Client: Which residue stands out at this site?

Consultant: A phenylalanine on one of the target's strands, with nanobody side chains gathered around its ring and a nanobody loop running along its backbone.

Client: The target is a caspase family p20 domain-containing protein from Rotaria magnacalcarata, possibly just one domain of it: MTSATLRSKKRALVIGIDQYVDKASTLQTCVADAIDLGKALREIKFEISQETNCSYTRFKEMTDNFMRTIQNGDFIVFYFAGHGLQSDDKNYLLSSDYC

The starting binder is this nanobody: QVQLVESGGGLVQAGGSLRLSCAASERIESAFYMGWFRQAPGKEREFVAAINIRGGSTDYADSVKGRFTISRDNNKNTISLQMNSLKPEDTAVYYCAALRLVPRGGGRIGELHWGQGTQVTVSS

Predicted complex (target, then binder):
């Protein structure tokens, strides 16, 4: 994308995680919600990056790339559905391979 | 509602150093990423550096690796960018950015916030 063709872009990163190493941590709707949101955003011409049940390594690759490519004036959606953990005033998003 | 305020910009000779700071009006622990972007006259805003607030991992544009260091201050609501070995090509307005996660619809959605920028000028 160039400045001459760089109109405001609609970009989304959409992640849903239901499955975890600890099966007691399984969720029911996060993957479906992510897929539904991705579909809705695509209908209004968002460029979608979407992952379901991804590893930490893949999660990091996608979120780092998303942060790198943000431009001023873009319409941005970042969505995560899955477990979070709060410990020592920190909030973590848990990928599928969390132990 | 989140406000980001940059400081520490200025005029410096090539080879010199500056340290930029970005103060957030809310605790940065609620942010997922924070980072620095820059925009030179007539150019698009470009990525400089980012830090994942929770894990502490950092990422840099190739043009600044080894010269710039992003960090967070554990006792303050700030992130910093240490800029060493500055070159005239580093002249730009530097913007702080934060991607905050907020609850929405059974998940979390990112809100992207920008500061107003601080000028860095590197003279030859």
């Amino acid at each position: 994308m160039t400045s001459a063709t760089l109109r405001s872009k609609k970009r989304a990163l959409v992640i849903g995680i239901d499955q975890y190493v600890d099966k007691a941590s399984t969720l029911q709707t996060c993957v479906a919600d992510a897929i539904d949101l991705g579909k809705a955003l695509r209908e209004i011409k968002f460029e979608i990056s979407q992952e379901t049940n991804c590893s930490y390594t893949r999660f990091k690759e996608m979120t780092d790339n998303f942060m790198r490519t943000i431009q001023n004036g873009d319409f941005i959606v970042f969505y995560f559905a899955g477990h979070g953990l709060q410990s020592d005033d920190k909030n973590y998003l848990l990928s599928s391979d969390y132990c | 509602q989140v406000q980001l305020v940059e400081s520490g910009g200025g005029l410096v000779q090539a080879g010199g150093s500056l340290r930029l700071s970005c103060a957030a009006s809310e605790r940065i622990e609620s942010a997922f990423y924070m980072g620095w972007f820059r925009q030179a006259p007539g150019k698009e805003r470009e990525f400089v550096a980012a830090i994942n607030i929770r894990g502490g991992s950092t990422d840099y544009a190739d043009s600044v690796k080894g010269r710039f260091t992003i960090s967070r201050d554990n006792n303050k609501n700030t992130i910093s960018l240490q800029m060493n070995s500055l070159k005239p090509e580093d002249t730009a307005v530097y913007y702080c950015a934060a991607l905050r996660l907020v609850p929405r619809g059974g998940g979390r959605i990112g809100e992207l916030h920008w500061g107003q920028g601080t000028q860095v000028t590197v003279s030859s």

Consultant: That phenylalanine is the target's F78. Numbering is sequential along each chain and follows no antibody scheme. All structures and outcomes here are computed, with no affinity measured. Each round tests a replacement against the template, meaning the best design so far.

Client: The first round is G35->T in CDR1, where the glycine just grazes the target's M67. Is the variant predicted to bind more strongly or more weakly?

Consultant: More weakly, and no reliable binding arrangement emerges. A branched side chain may not fit the space that glycine leaves.

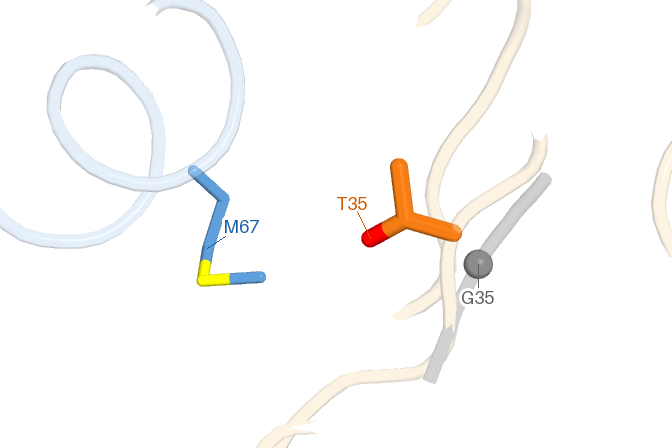
G35->T beside the target's M67, with the old side chain in gray, the new one in orange and target residues in blue. Each close-up shows one of several predicted models, with close polar atoms joined by dashes; the text goes by what most predictions agree on, which may be fewer bonds.

Client: L99 in CDR3 rests against the target's F78. True or false: L99->P changes predicted binding very little.

Consultant: False; it deteriorates sharply, with no convincing placement on the target. Proline has less reach and restricts the backbone, so it probably cannot reproduce leucine's fit against the ring.

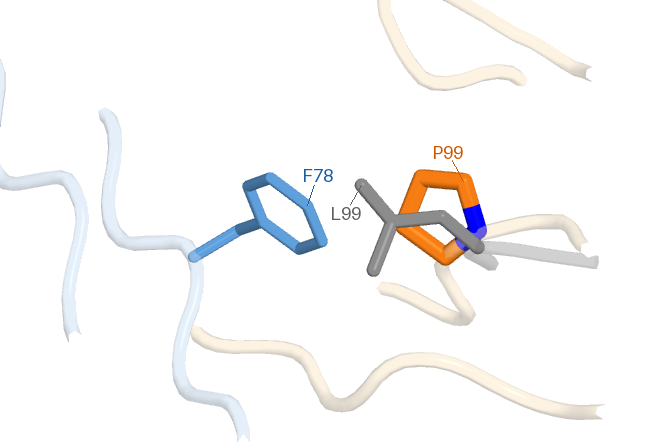
L99->P with the target's F78.

Client: Suppose R104->K is introduced in CDR3, where the arginine only brushes the target's Y79. What happens to binding?

Consultant: Probably little change at all, by the prediction. Lysine keeps the positive charge and the same faint contact, so arginine itself seems to add little. The template keeps R104.

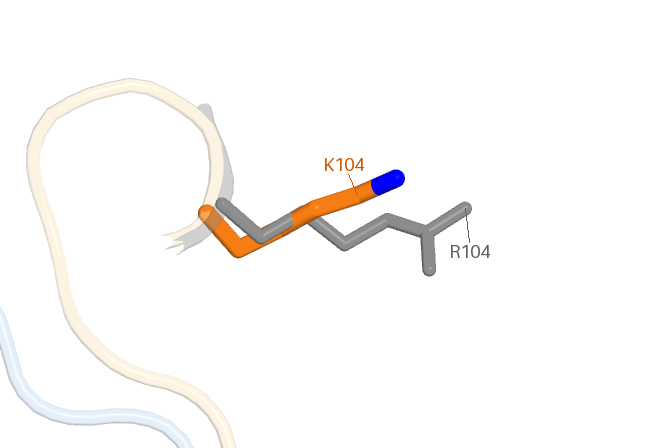
R104->K, with no target residue near enough to be drawn.

Client: D59 in CDR2 lies against the target's R68 and forms a salt bridge with it, close to the target's negatively charged D64. In the model, does D59->E tighten or loosen the complex?

Consultant: It loosens the modelled complex greatly, leaving the binding geometry uncertain. The charge is the same, so length is the likely problem. An extra carbon could carry the carboxylate out of line with R68 or nearer to D64.

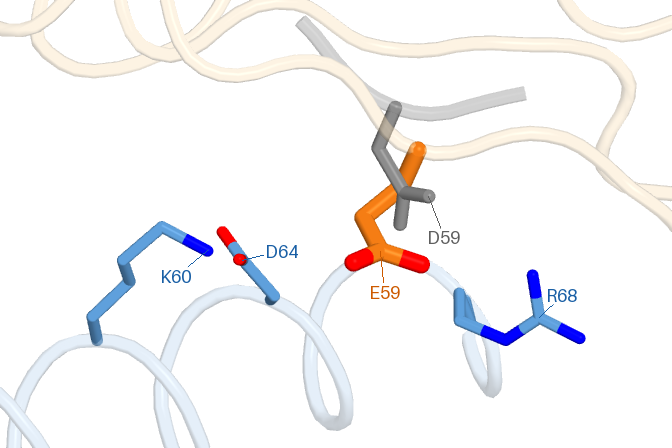
D59->E with the target's K60, D64 and R68.

Client: R108 in CDR3 makes a backbone-to-backbone hydrogen bond with the target's F80. Is the R108->G variant a stronger or weaker binder?

Consultant: Much weaker in the prediction, with no dependable docking. Glycine can make that same bond in principle, but its flexibility may make the loop harder to hold in position.

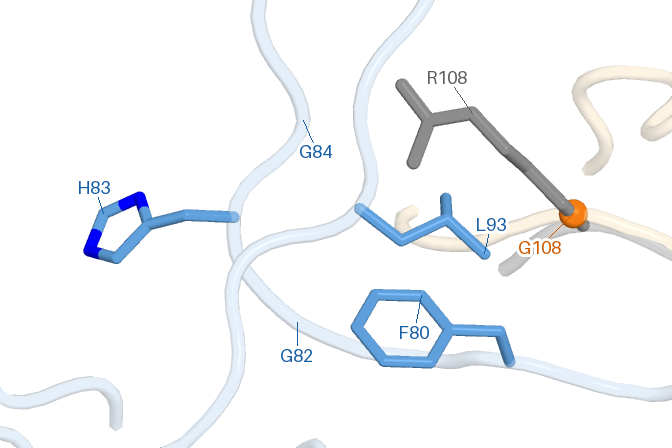
R108->G with the target's F80, G82, H83, G84 and L93.

Client: E29 in CDR1 sits against the target's D89. True or false: E29->K makes little difference to predicted binding.

Consultant: False; it gets worse, and the model cannot place the binder with confidence. Lysine might seem a natural partner for aspartate, and the contacts do not explain the loss.

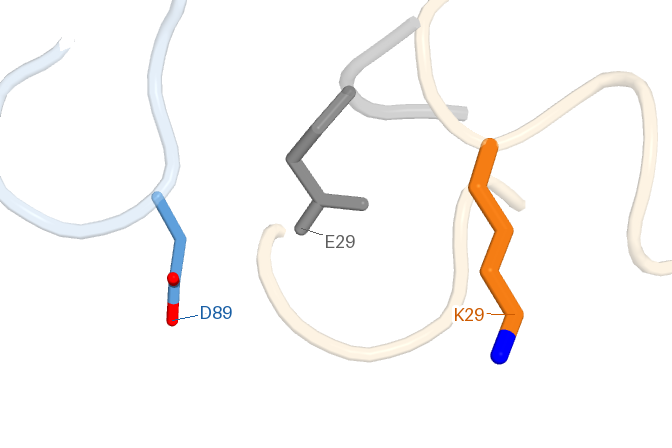
E29->K, laid onto the earlier design's pose, with the target's D89.

Client: Back at L99 and its contact with the target's F78, suppose the replacement is L99->T. What then?

Consultant: Binding is expected to weaken severely, again without a trustworthy complex. Threonine lacks proline's backbone ring, yet both fare badly. That points to a need for leucine's hydrophobic reach toward F78.

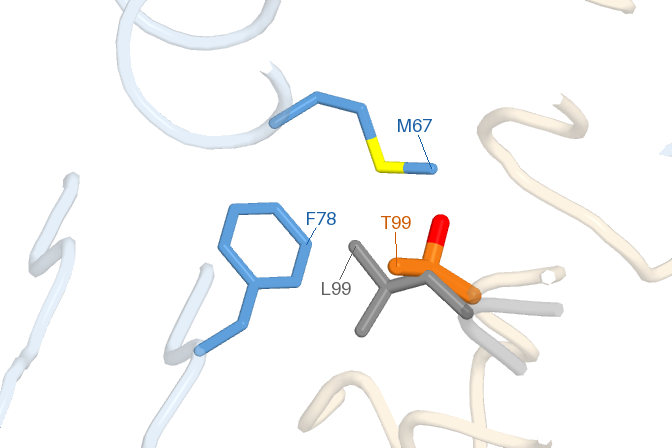
L99->T with the target's M67 and F78.

Client: A97, at the base of CDR3, has no consistent contact with the target. Does A97->V tighten or loosen the modelled complex?

Consultant: It loosens it, and the predicted placement becomes doubtful. No lost contact explains this, though valine might crowd the nanobody's own structure beneath the loop.

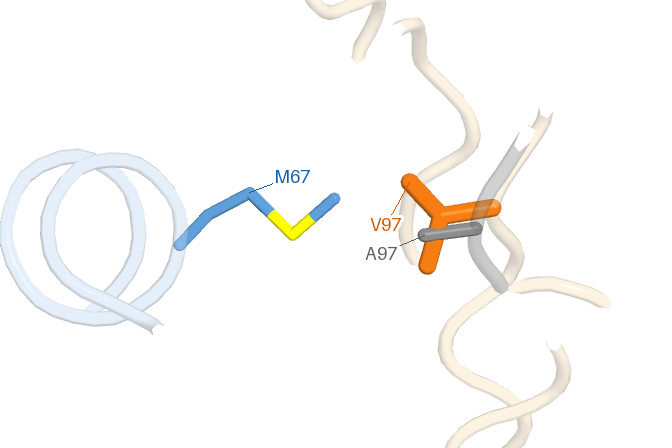
A97->V with the target's M67.

Client: G110 in CDR3 hydrogen-bonds to the target's F78, backbone to backbone. Does G110->F make a stronger or weaker binder?

Consultant: A far weaker one is predicted, with no settled binding mode. Backbone pairing brings the chains close together, and a bulky ring probably has no room there.

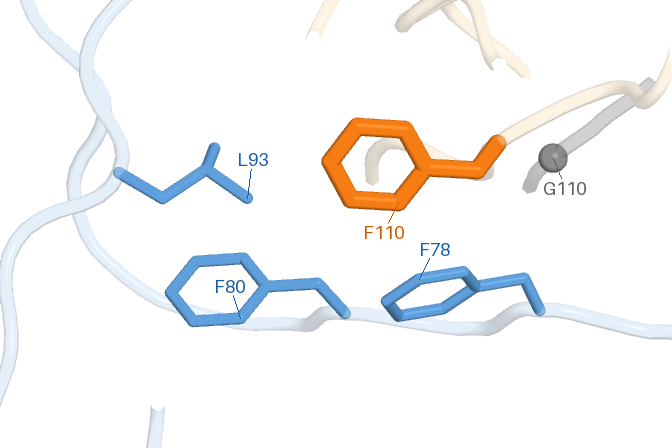
G110->F with the target's F78, F80 and L93.

Client: Returning to E29, beside the target's D89, true or false: E29->H leaves predicted binding much as it is.

Consultant: True. Histidine lies against D89 as glutamate does, so a negative charge seems unnecessary. Mostly neutral histidine is tolerated where long, positive lysine is not, though why remains unclear. The template keeps E29.

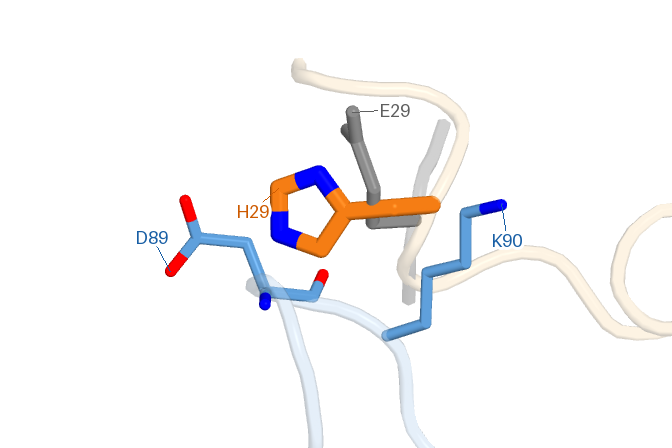
E29->H with the target's D89 and K90.

Client: I109 in CDR3 lightly touches the target's V77, F78 and Y79. Suppose I109->F goes in. How does binding respond?

Consultant: It is predicted to improve, and this variant becomes the template. The new ring nestles against V77 and Y79 and reaches L37 on a target helix. It probably covers a hydrophobic patch that isoleucine only skims.

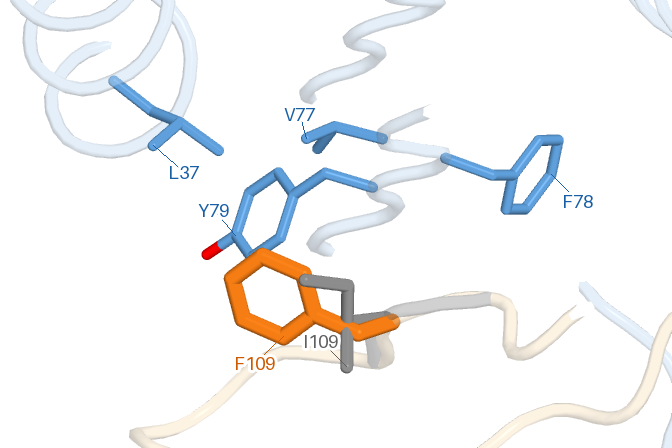
I109->F with the target's L37, V77, F78 and Y79.

Client: L112 in CDR3 leans on the target's I70 and I76. On the template carrying F109, does L112->G tighten or loosen the complex?

Consultant: It loosens it considerably in the model, and no credible arrangement remains. Glycine has no side chain to bury against those isoleucines, which likely removes an anchor for this end of the loop.

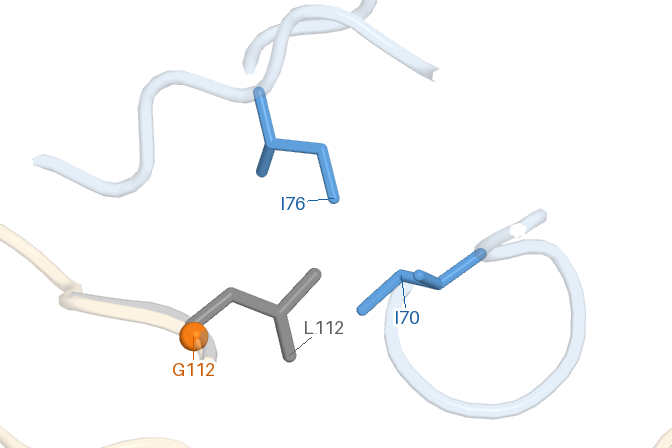
L112->G with the target's I70 and I76.

Client: F32 in CDR1 fits among the target's F59, T63, F78 and L93. Is the F32->V variant predicted to be stronger or weaker?

Consultant: Far weaker, with its position on the target unresolved. Valine is hydrophobic too, but presumably too small to span this largely nonpolar hollow between helix and strands.

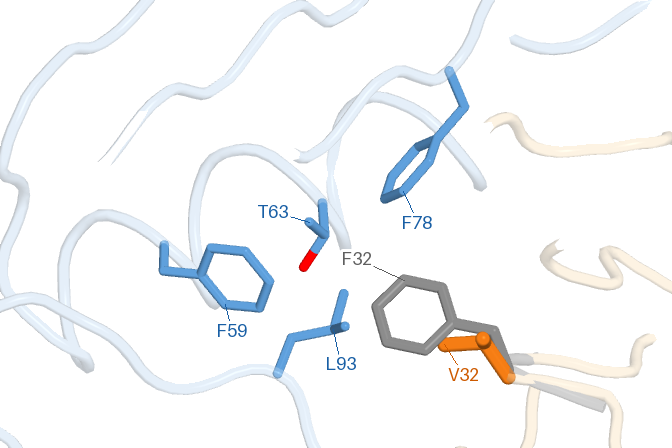
F32->V with the target's F59, T63, F78 and L93.

Client: G107 in CDR3 makes glancing contact with the target's Y79, F80 and A81. True or false: G107->T hardly alters predicted binding.

Consultant: False; it falls steeply, and the docking becomes unreliable. The loop may need a bend that glycine adopts easily, or threonine may crowd the target's strand. Light contact need not mean spare room.

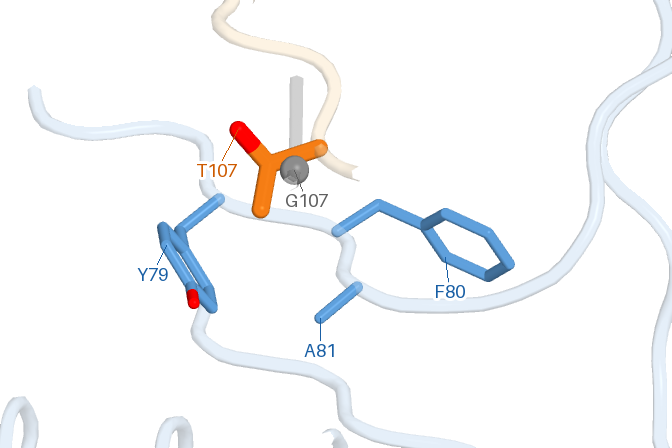
G107->T with the target's Y79, F80 and A81.

Client: In the template, R54 in CDR2 lies against the target's N91 and Y92 and hydrogen-bonds to the backbone of N91. Suppose we make it R54->N. What is expected?

Consultant: Binding would likely improve, so N54 joins F109 in the template. Asparagine keeps the bond and the contact with N91 but lets go of Y92. Elsewhere, the binder's E29 gains a backbone hydrogen bond to N91, and its R108 bonds to the backbone of the target's G82. The binder's F37 loses contact with the target's M67, and its E44 loses a hydrogen bond to the target's Q71. A shorter, neutral side chain may let the loops settle better, but with so many shifts the cause is uncertain.

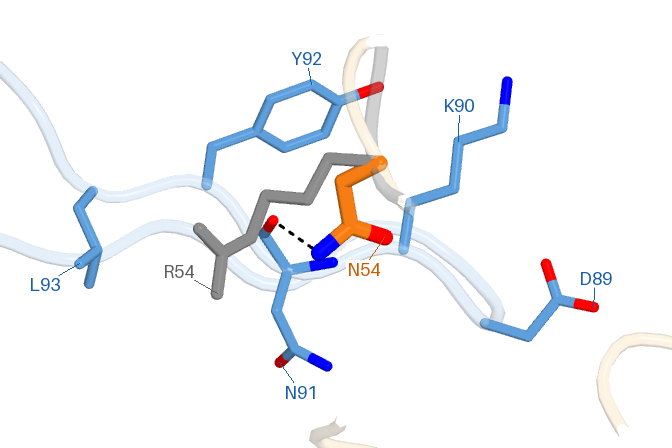
R54->N with the target's D89, K90, N91, Y92 and L93.

Client: Its CDR2 neighbor G55 makes no lasting contact with the target. In the model, does G55->F tighten or loosen the complex?

Consultant: It tightens the modelled complex, and F55 is carried forward. The ring settles against the target's Y56, F59 and K60, while its backbone hydrogen-bonds to Y56. The binder's N52 also gains a hydrogen bond to the target's D64. In exchange, the binder's Y33 loses its bond to D64 and its contact with T63, and E29 loses its backbone bond to N91. Covering the helix's aromatic surface plausibly outweighs those losses.

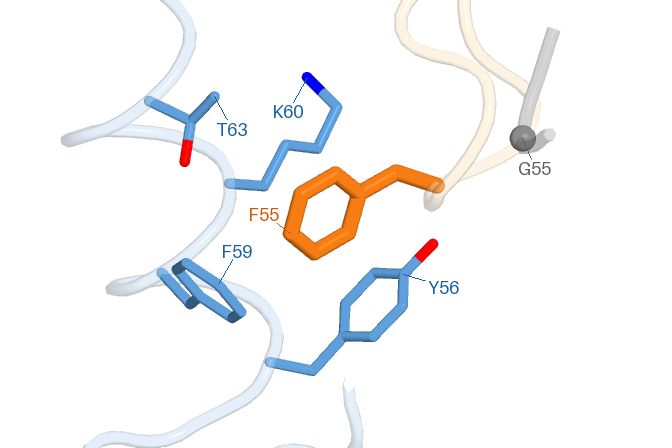
G55->F with the target's Y56, F59, K60 and T63.

Client: Which design is best overall?

Consultant: The one combining I109->F, R54->N and G55->F. It has a confidently modelled interface and is predicted to bind far better than the starting nanobody: QVQLVESGGGLVQAGGSLRLSCAASERIESAFYMGWFRQAPGKEREFVAAININFGSTDYADSVKGRFTISRDNNKNTISLQMNSLKPEDTAVYYCAALRLVPRGGGRFGELHWGQGTQVTVSS

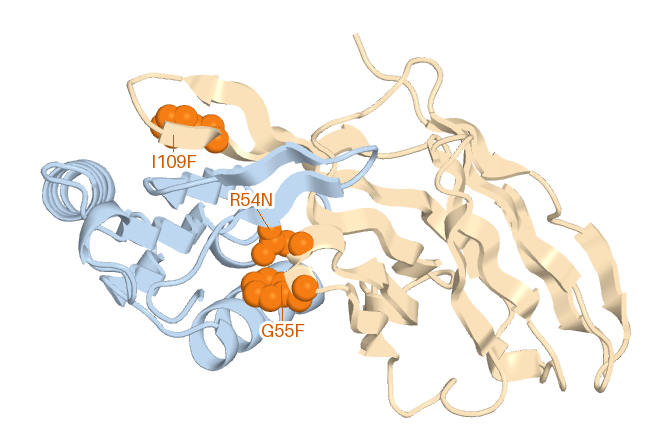
The whole final complex, with the target in pale blue, the binder in pale orange and side chains that differ from the start as orange spheres.

Client: So what does this target want from a binder?

Consultant: The predictions favor large hydrophobic side chains across its nonpolar face. The binder's F32 and L99 meet the target's F78, as does L101, which is untested, while L112 covers the target's I70 and I76. Aromatic rings at binder positions 109 and 55 extend that coverage to the patch around V77 and Y79 and to the helix bearing Y56 and F59.

They also favor CDR3 pairing with the backbone of the target's F78 and F80, keeping glycine at binder positions 107 and 110 and arginine over glycine at 108. At the polar edges, the binder's short D59 suits the target's R68, and asparagine is preferred to arginine at 54, where it ends up bonded to the backbone of the target's L93. Position 104 accepts lysine, and position 29 accepts histidine but not lysine.

The predictions argue against shrinking the hydrophobic anchors, lengthening D59, or putting branched side chains at G35 and A97. Added bulk is favored only where the target appears to offer both room and a nonpolar surface to cover.